# Nanobody variants against a WYL domain-containing protein

The target is a WYL domain-containing protein from Betaproteobacteria.

Target sequence: MQVIKEAIKNKQTLMICYKGLPRIIEAHVYGANSAGQEFVRGYQIGGASCTDEVGWKLLDVRKIQAVTIIPDQHFAKPRQGYVRNDPAITTVYAQV

Starting nanobody, numbered sequentially along the chain: EVQLVESGGGLVQAGGSLRLSCVASGITISNNITAWYRQPPGNERDWVATIYRKTTIAADSVKGRFTVSRDNAKNTLYLQMNSLEPEDTATYYCWDFKFKIWGQGTLVTVSS

Co-folded model of the target and the binder:
């Protein structure tokens, strides 16, 4: 998941396909829980989901079917509601 | 009237190519998230490829063989399908995520 780390470092917006649904995501944290399962904490700004289409999501990396950086689309600062020390992600590989 | 109309399907031998079109009317799709899905006989619809602005992504099963594109002046979404395999046999649908509408689909049959 080098693409996700790069996007977090540079605050670049991602386009993903997650469980068959396209999503436009501002990834804020990538890491693992205590069991070693990998997650992305991101803010969804567009696309589809099983819940609200805009807002904070915890994405299981195993369910990401495709991911790419959207060229020339960045976010300037963390979204409101961003929590450092996310309890779902105990080992941080990258964060905003 | 809001409508998506797929065309370009047909019968093709394995290894062949087809280009599908999805013409939108009554809505403008140029900046929307739009996608191709396919439904193999007797199965659920599967995601194929998505375009948003100039950025595209595709399912691993079609990556390198299928290319999604959009002509904004013609309000048309395309799917170029190369190196077709019998497993690509399905009805292909386009979907617009802003207006949440499907087309009627176009059948692609790939014979071995």

All structures and binding effects here are computed predictions, not measurements.

## 1. Tyr52Met

Binder Tyr52, in CDR2, rests against target Ile24 and Ile70. What affinity change is expected from Tyr52Met?

A decrease, so the starting design remains the incumbent. The variant cannot be placed reliably on the target, leaving the cause uncertain.

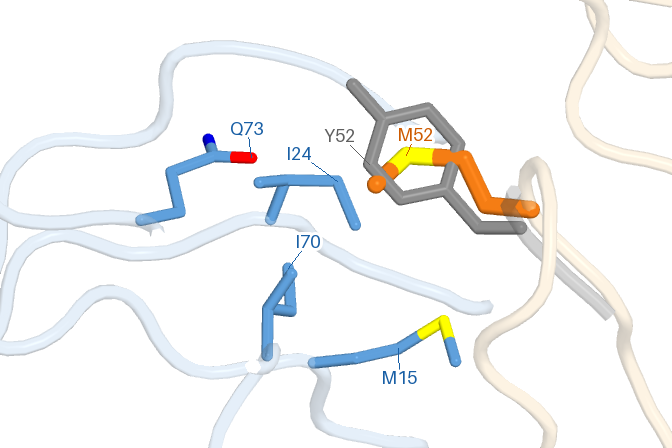
Tyr52Met near target Ile24 and Ile70, with the old side chain gray, the new one orange and target residues blue. Only one of the repeated predictions is pictured each time, with dashes for its possible hydrogen bonds; a bond that most other predictions lack is treated as absent in the text.

## 2. Ile33Leu

Binder Ile33, in CDR1, contacts target Pro22 and Ile24. Which is predicted to bind more tightly, Ile33Leu or the incumbent?

The variant, which becomes the incumbent. Leucine touches the same residues, so its different branching may simply fit this nonpolar patch better.

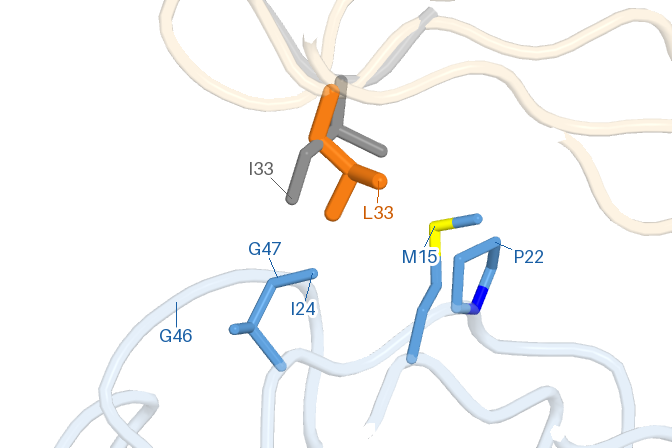
Ile33Leu near target Pro22 and Ile24.

## 3. Thr50Trp

Binder Thr50, in CDR2, sits against target Pro22. Would Thr50Trp be expected to raise or lower binding?

Lower it, so it is dropped. Tryptophan reaches target Met15, Cys17, Gly20, Leu21 and Pro22, but probably crowds its neighbors. Binder Leu33 loses target Ile24, Trp47 loses target Gly20, and Tyr37 loses its hydrogen bond to the Gly20 backbone.

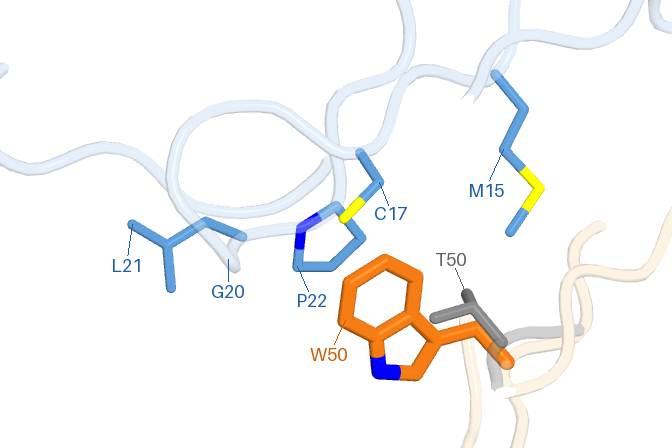
Thr50Trp among target Met15, Cys17, Gly20, Leu21 and Pro22.

## 4. Tyr52Leu

Would Tyr52Leu, replacing the ring that meets target Ile24 and Ile70, be worth keeping?

No, predicted binding declines. Leucine holds Ile24 but misses Ile70, and binder Leu33 loses target Pro22. The shorter side chain apparently cannot span both isoleucines.

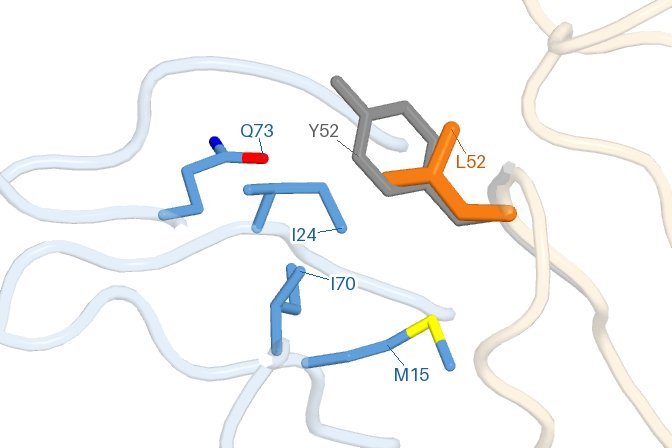
Tyr52Leu near target Ile24 and Ile70.

## 5. Tyr52Asp/Ala58Val/Phe97Val

Binder Tyr52 contacts target Ile24 and Ile70, Ala58 in CDR2 grazes Ala66, and Phe97 in CDR3 covers Pro22, Gly47 and Ala48. Might Tyr52Asp/Ala58Val/Phe97Val bind more poorly?

No, predicted binding is similar, and the incumbent stays. Asp52 meets target Met15 instead, Val58 remains peripheral, and Val97 keeps Gly47 and Ala48. Binder Trp95 gains target Leu21, Pro22 and Ala48, while Trp47 loses Gly20. Gains and losses may cancel.

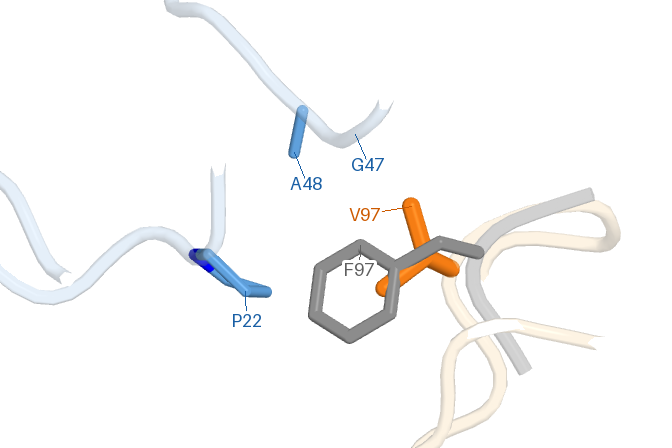
Phe97Val near target Pro22, Gly47 and Ala48.

## 6. Phe97Val

What affinity change is expected from Phe97Val alone, at the site covering target Pro22, Gly47 and Ala48?

An increase, making this the incumbent. Valine keeps all three contacts, and binder Trp95 gains target Pro22 and Ala48, although Trp47 loses Gly20. The smaller side chain probably makes room for Trp95, and this benefit may have masked a cost in variant 5.

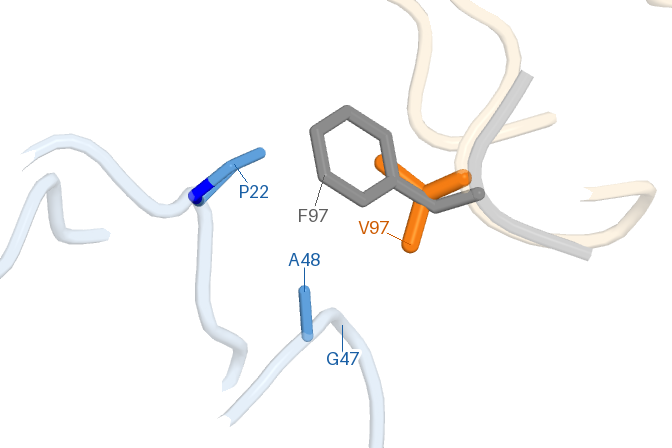
Phe97Val beside target Pro22, Gly47 and Ala48.

## 7. Leu33Phe/Ile57Val/Lys100Arg

Binder Leu33 touches target Pro22 and Ile24, and Ile57 in CDR2 touches Met15, Ile16, Ala66 and Thr68. Lys100 in CDR3 forms a salt bridge with target Glu53. Which is predicted to bind more tightly, Leu33Phe/Ile57Val/Lys100Arg or the incumbent?

The incumbent, by a wide margin. Phe33 trades target Pro22 for Met15 and Gly47, Val57 loses Ile16, and Arg100 forms no salt bridge. Any of these could contribute.

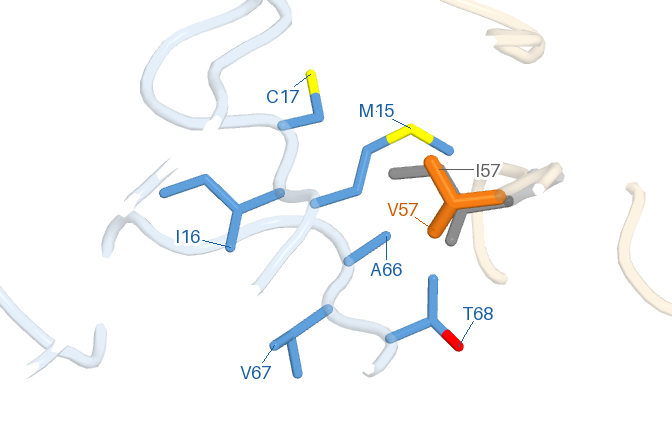
Ile57Val near target Met15, Ile16, Ala66 and Thr68.

## 8. Leu33Phe

Would Leu33Phe alone, beside target Pro22 and Ile24, be expected to raise or lower binding?

Lower it, so leucine stays. The ring adds target Met15, Arg23 and Gly47, while binder Thr55 loses target Ile70. In this setting, the extra bulk may disturb CDR2.

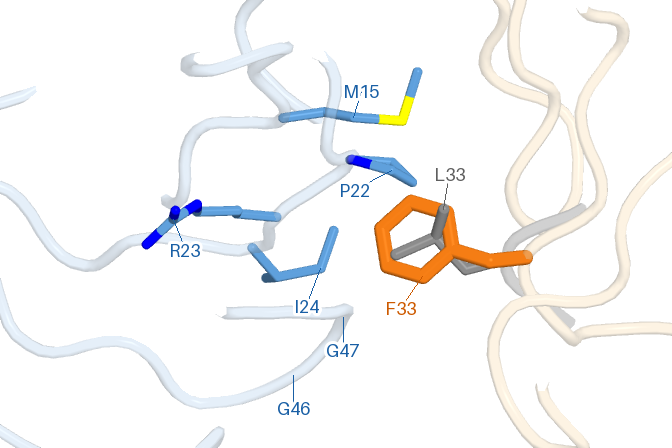
Leu33Phe among target Met15, Pro22, Arg23, Ile24 and Gly47.

## 9. Leu33Phe/Ala58Tyr/Phe99Arg

Binder Leu33 contacts target Pro22 and Ile24, Ala58 skims Ala66, and Phe99 in CDR3 has no stable partner. Would Leu33Phe/Ala58Tyr/Phe99Arg be worth keeping?

Yes, predicted binding improves, and all three changes enter the incumbent. Phe33 keeps both contacts and adds target Gly47, while Tyr58 only skims Ala66 and Arg99 finds no steady contact. Since Leu33Phe alone fares worse, its companions seem to matter, but the contacts do not show how.

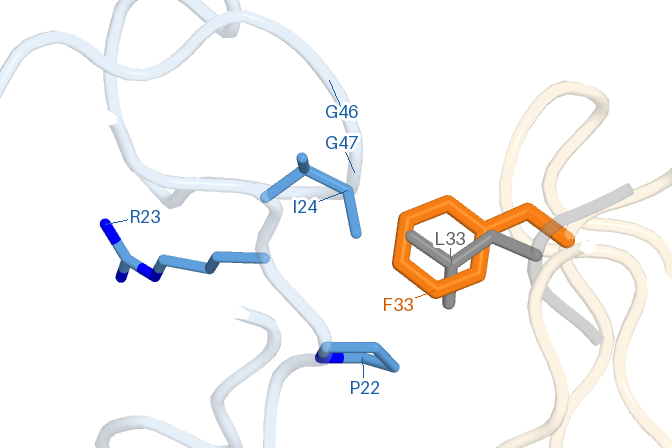
Leu33Phe beside target Pro22, Ile24 and Gly47.

## 10. Phe33Ile/Ala35Leu/Thr50Asp

Binder Phe33 covers target Pro22, Ile24 and Gly47. Ala35 in CDR1 grazes Pro22, and Thr50 rests on it. Might Phe33Ile/Ala35Leu/Thr50Asp bind more poorly?

Yes, much poorer binding is expected, and the incumbent stays. Ile33 loses target Gly47, Leu35 presses on Pro22, Asp50 shifts to Met15, and binder Trp95 loses target Leu21. Burying a charge on this nonpolar surface could be costly, though no change is isolated.

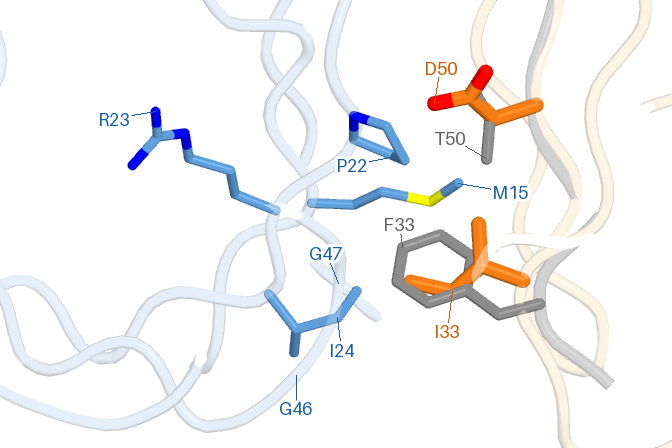
Phe33Ile and Thr50Asp near target Met15, Pro22, Ile24 and Gly47.

## 11. Phe33Thr

What affinity change is expected when Phe33Thr replaces the ring over target Pro22, Ile24 and Gly47?

A decrease, so phenylalanine stays. Threonine only brushes Pro22 and is probably too short to cover the patch.

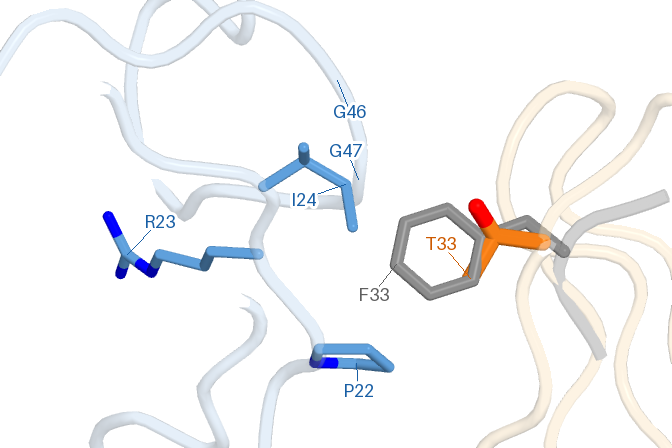
Phe33Thr near target Pro22, Ile24 and Gly47.

## 12. Tyr52Ala

Binder Tyr52 now contacts target Met15, Ile24 and Ile70. Which is predicted to bind more tightly, Tyr52Ala or the incumbent?

The incumbent. Alanine retains only a faint contact with Met15. Together with the methionine and leucine results, this suggests that the site benefits from a broad ring.

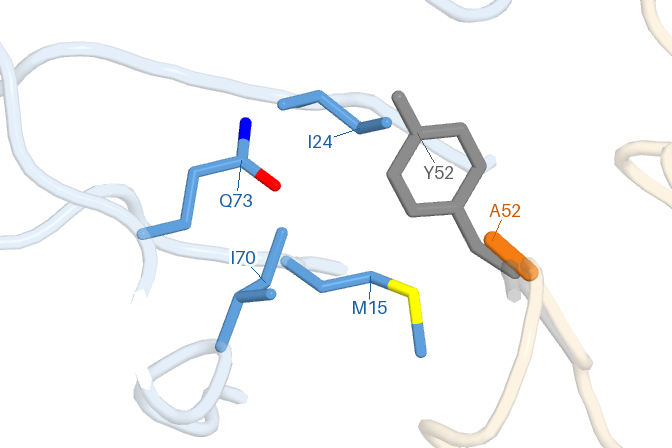
Tyr52Ala near target Met15, Ile24 and Ile70.

## 13. Thr50Ser

Would Thr50Ser, trimming the side chain against target Pro22, be expected to raise or lower binding?

Neither, so threonine stays. Serine lightly touches target Met15 and Pro22, and binder Phe33 gains Met15. Threonine's methyl group seems dispensable.

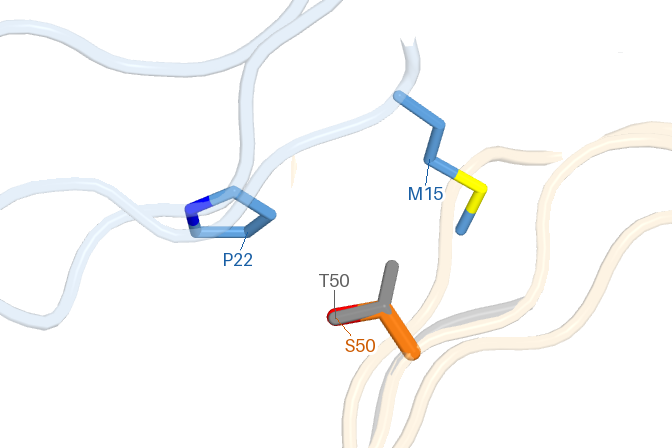
Thr50Ser near target Met15 and Pro22.

## 14. Phe33His

Would Phe33His be worth keeping at the site facing target Pro22, Ile24 and Gly47?

Not especially, as predicted binding hardly changes and the incumbent stays. Histidine loses Gly47 but holds Pro22 and Ile24, suggesting that a more polar ring can provide enough cover.

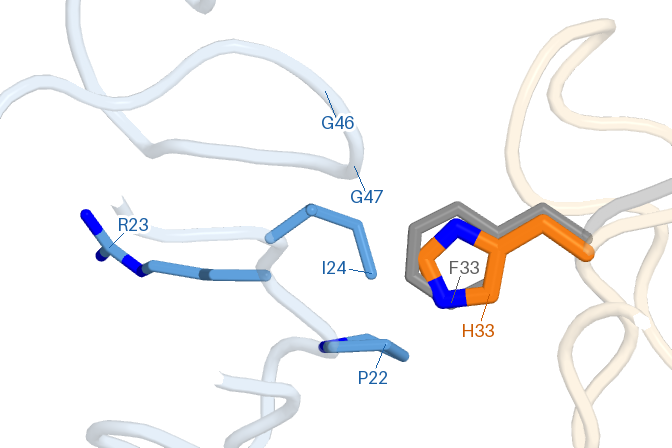
Phe33His near target Pro22, Ile24 and Gly47.

## 15. Thr55Trp/Thr56Leu/Tyr58Ile

In CDR2, binder Thr55 contacts target Met15, Ile70 and Pro71, Thr56 grazes Met15 and Thr68, and Tyr58 grazes Ala66. Might Thr55Trp/Thr56Leu/Tyr58Ile bind more poorly?

No, predicted binding is similar, and the incumbent stays. Trp55 gives up Met15 but contacts and hydrogen-bonds to target Asp72, which also gains a salt bridge with binder Arg53. Leu56 and Ile58 remain marginal. The new polar bonds may merely replace interactions with water.

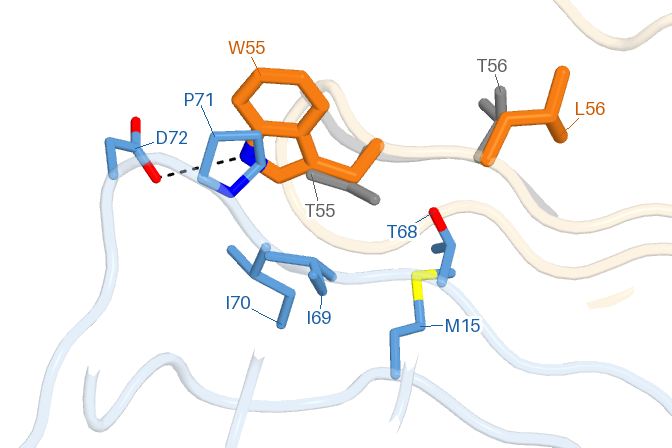
Thr55Trp and Thr56Leu near target Met15, Thr68, Ile70, Pro71 and Asp72.

## 16. Ile57His/Tyr58Gln/Lys100Arg

Binder Ile57 lies against target Met15, Ala66, Val67 and Thr68, Tyr58 skims Ala66, and Lys100 pairs with Glu53. What affinity change is expected from Ile57His/Tyr58Gln/Lys100Arg?

A decrease, so the variant is dropped. His57 exchanges target Val67 for Ile16 and hydrogen-bonds to Thr68, Gln58 stays peripheral, and Arg100 keeps the salt bridge. Binder Thr55 gains target Thr68, while Tyr52 loses Met15. A polar ring may suit these strands less than isoleucine, but the changes cannot be separated.

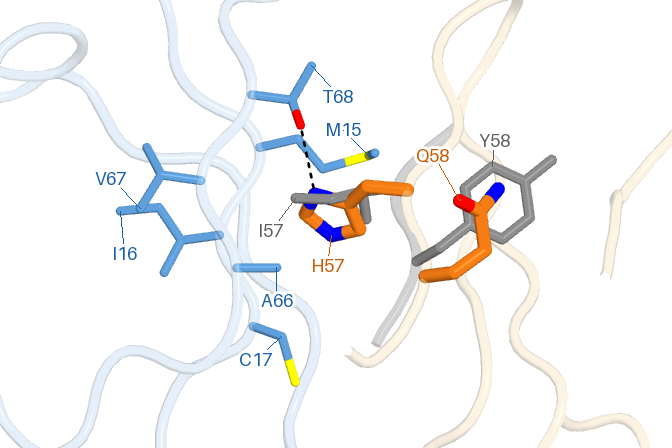
Ile57His and Tyr58Gln near target Met15, Ile16, Ala66, Val67 and Thr68.

## 17. Thr50Tyr

Thr50Tyr replaces the binder's threonine against target Pro22. Which is predicted to bind more tightly, the variant or the incumbent?

The incumbent, by far. Tyrosine contacts target Cys17, Leu21 and Pro22 and hydrogen-bonds to the Gly20 backbone. Binder Phe33 gains target Met15, but Tyr52 loses it and Trp95 loses Leu21. As with tryptophan, a large ring here probably displaces useful neighbors.

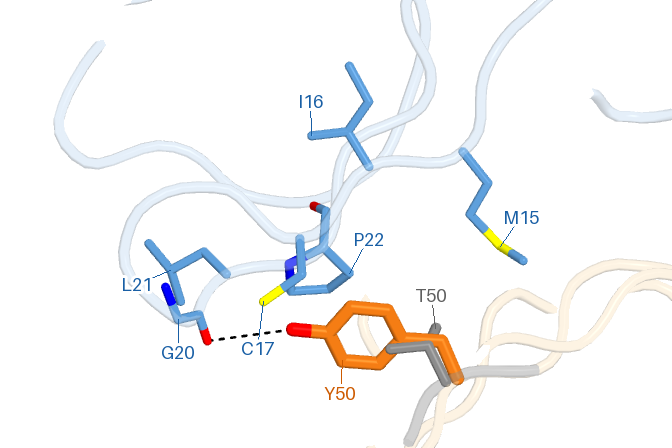
Thr50Tyr among target Cys17, Gly20, Leu21 and Pro22.

## 18. Ile57Ser/Val97Phe/Lys100Asn

Binder Ile57 contacts target Met15, Ala66, Val67 and Thr68, Val97 touches Pro22 and Gly47, and Lys100 pairs with Glu53. Would Ile57Ser/Val97Phe/Lys100Asn be expected to raise or lower binding?

Lower it sharply, so the incumbent stays. No dependable bound structure emerges. Shrinking a nonpolar side chain, undoing Phe97Val and removing a charge could each contribute.

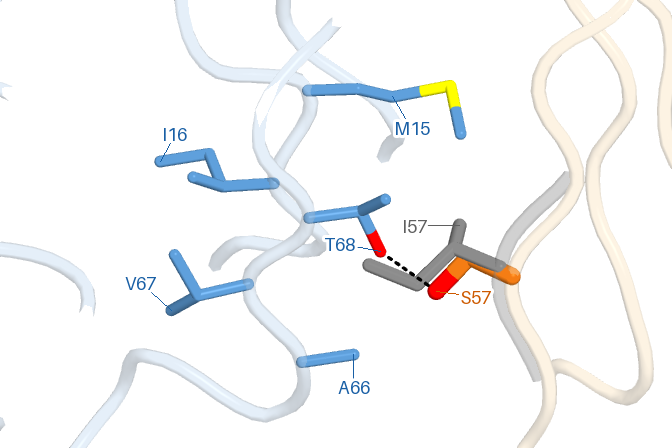
Ile57Ser near target Met15, Ala66, Val67 and Thr68.

## 19. Arg53Tyr

Binder Arg53, in CDR2, hydrogen-bonds to target Gln73. Would Arg53Tyr be worth keeping?

Not especially, as predicted binding is about the same and arginine stays. Tyrosine makes no lasting contact, suggesting that the hydrogen bond contributes little.

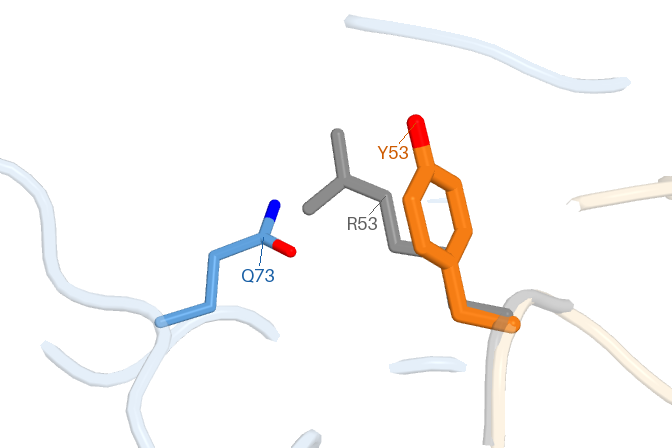
Arg53Tyr near target Gln73.

## What does this target want from a binder?

The best design is variant 9, which carries Ile33Phe/Ala58Tyr/Phe97Val/Phe99Arg relative to the start and is predicted to bind far better, with a confidently modelled interface.

Final sequence: EVQLVESGGGLVQAGGSLRLSCVASGITISNNFTAWYRQPPGNERDWVATIYRKTTIYADSVKGRFTVSRDNAKNTLYLQMNSLEPEDTATYYCWDVKRKIWGQGTLVTVSS

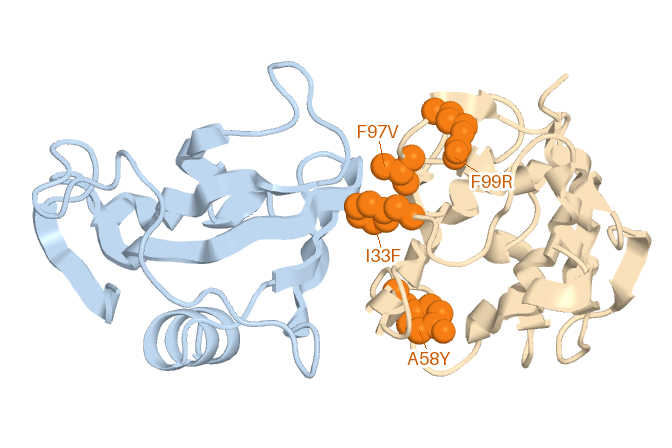
The final complex, with the target pale blue, the binder pale orange and side chains that differ from the start as orange spheres.

The predictions favor well-fitted cover of the largely nonpolar surface around target Met15, Pro22, Ile24 and Ile70. Binder position 52 prefers tyrosine. Position 33 needs enough bulk to cover target Pro22 and Ile24: leucine serves, as do phenylalanine and histidine alongside Tyr58 and Arg99. Position 50 should stay small, as threonine or serine, and valine at 97 appears to leave room for binder Trp95.

Binder Ile57 on the target's strands and Lys100 opposite target Glu53 look worth retaining, although they are only changed in combinations. Framework Tyr37 bonds to the target's Gly20 backbone and Trp47 rests on target Cys17 and Ala66, but neither is varied. Binder positions 53, 55 and 56 seem more tolerant.

The predictions argue against large rings at binder position 50, threonine at 33 and loss of the ring at 52. Extra contacts or hydrogen bonds do not reliably improve predicted binding, especially when neighboring residues lose their own.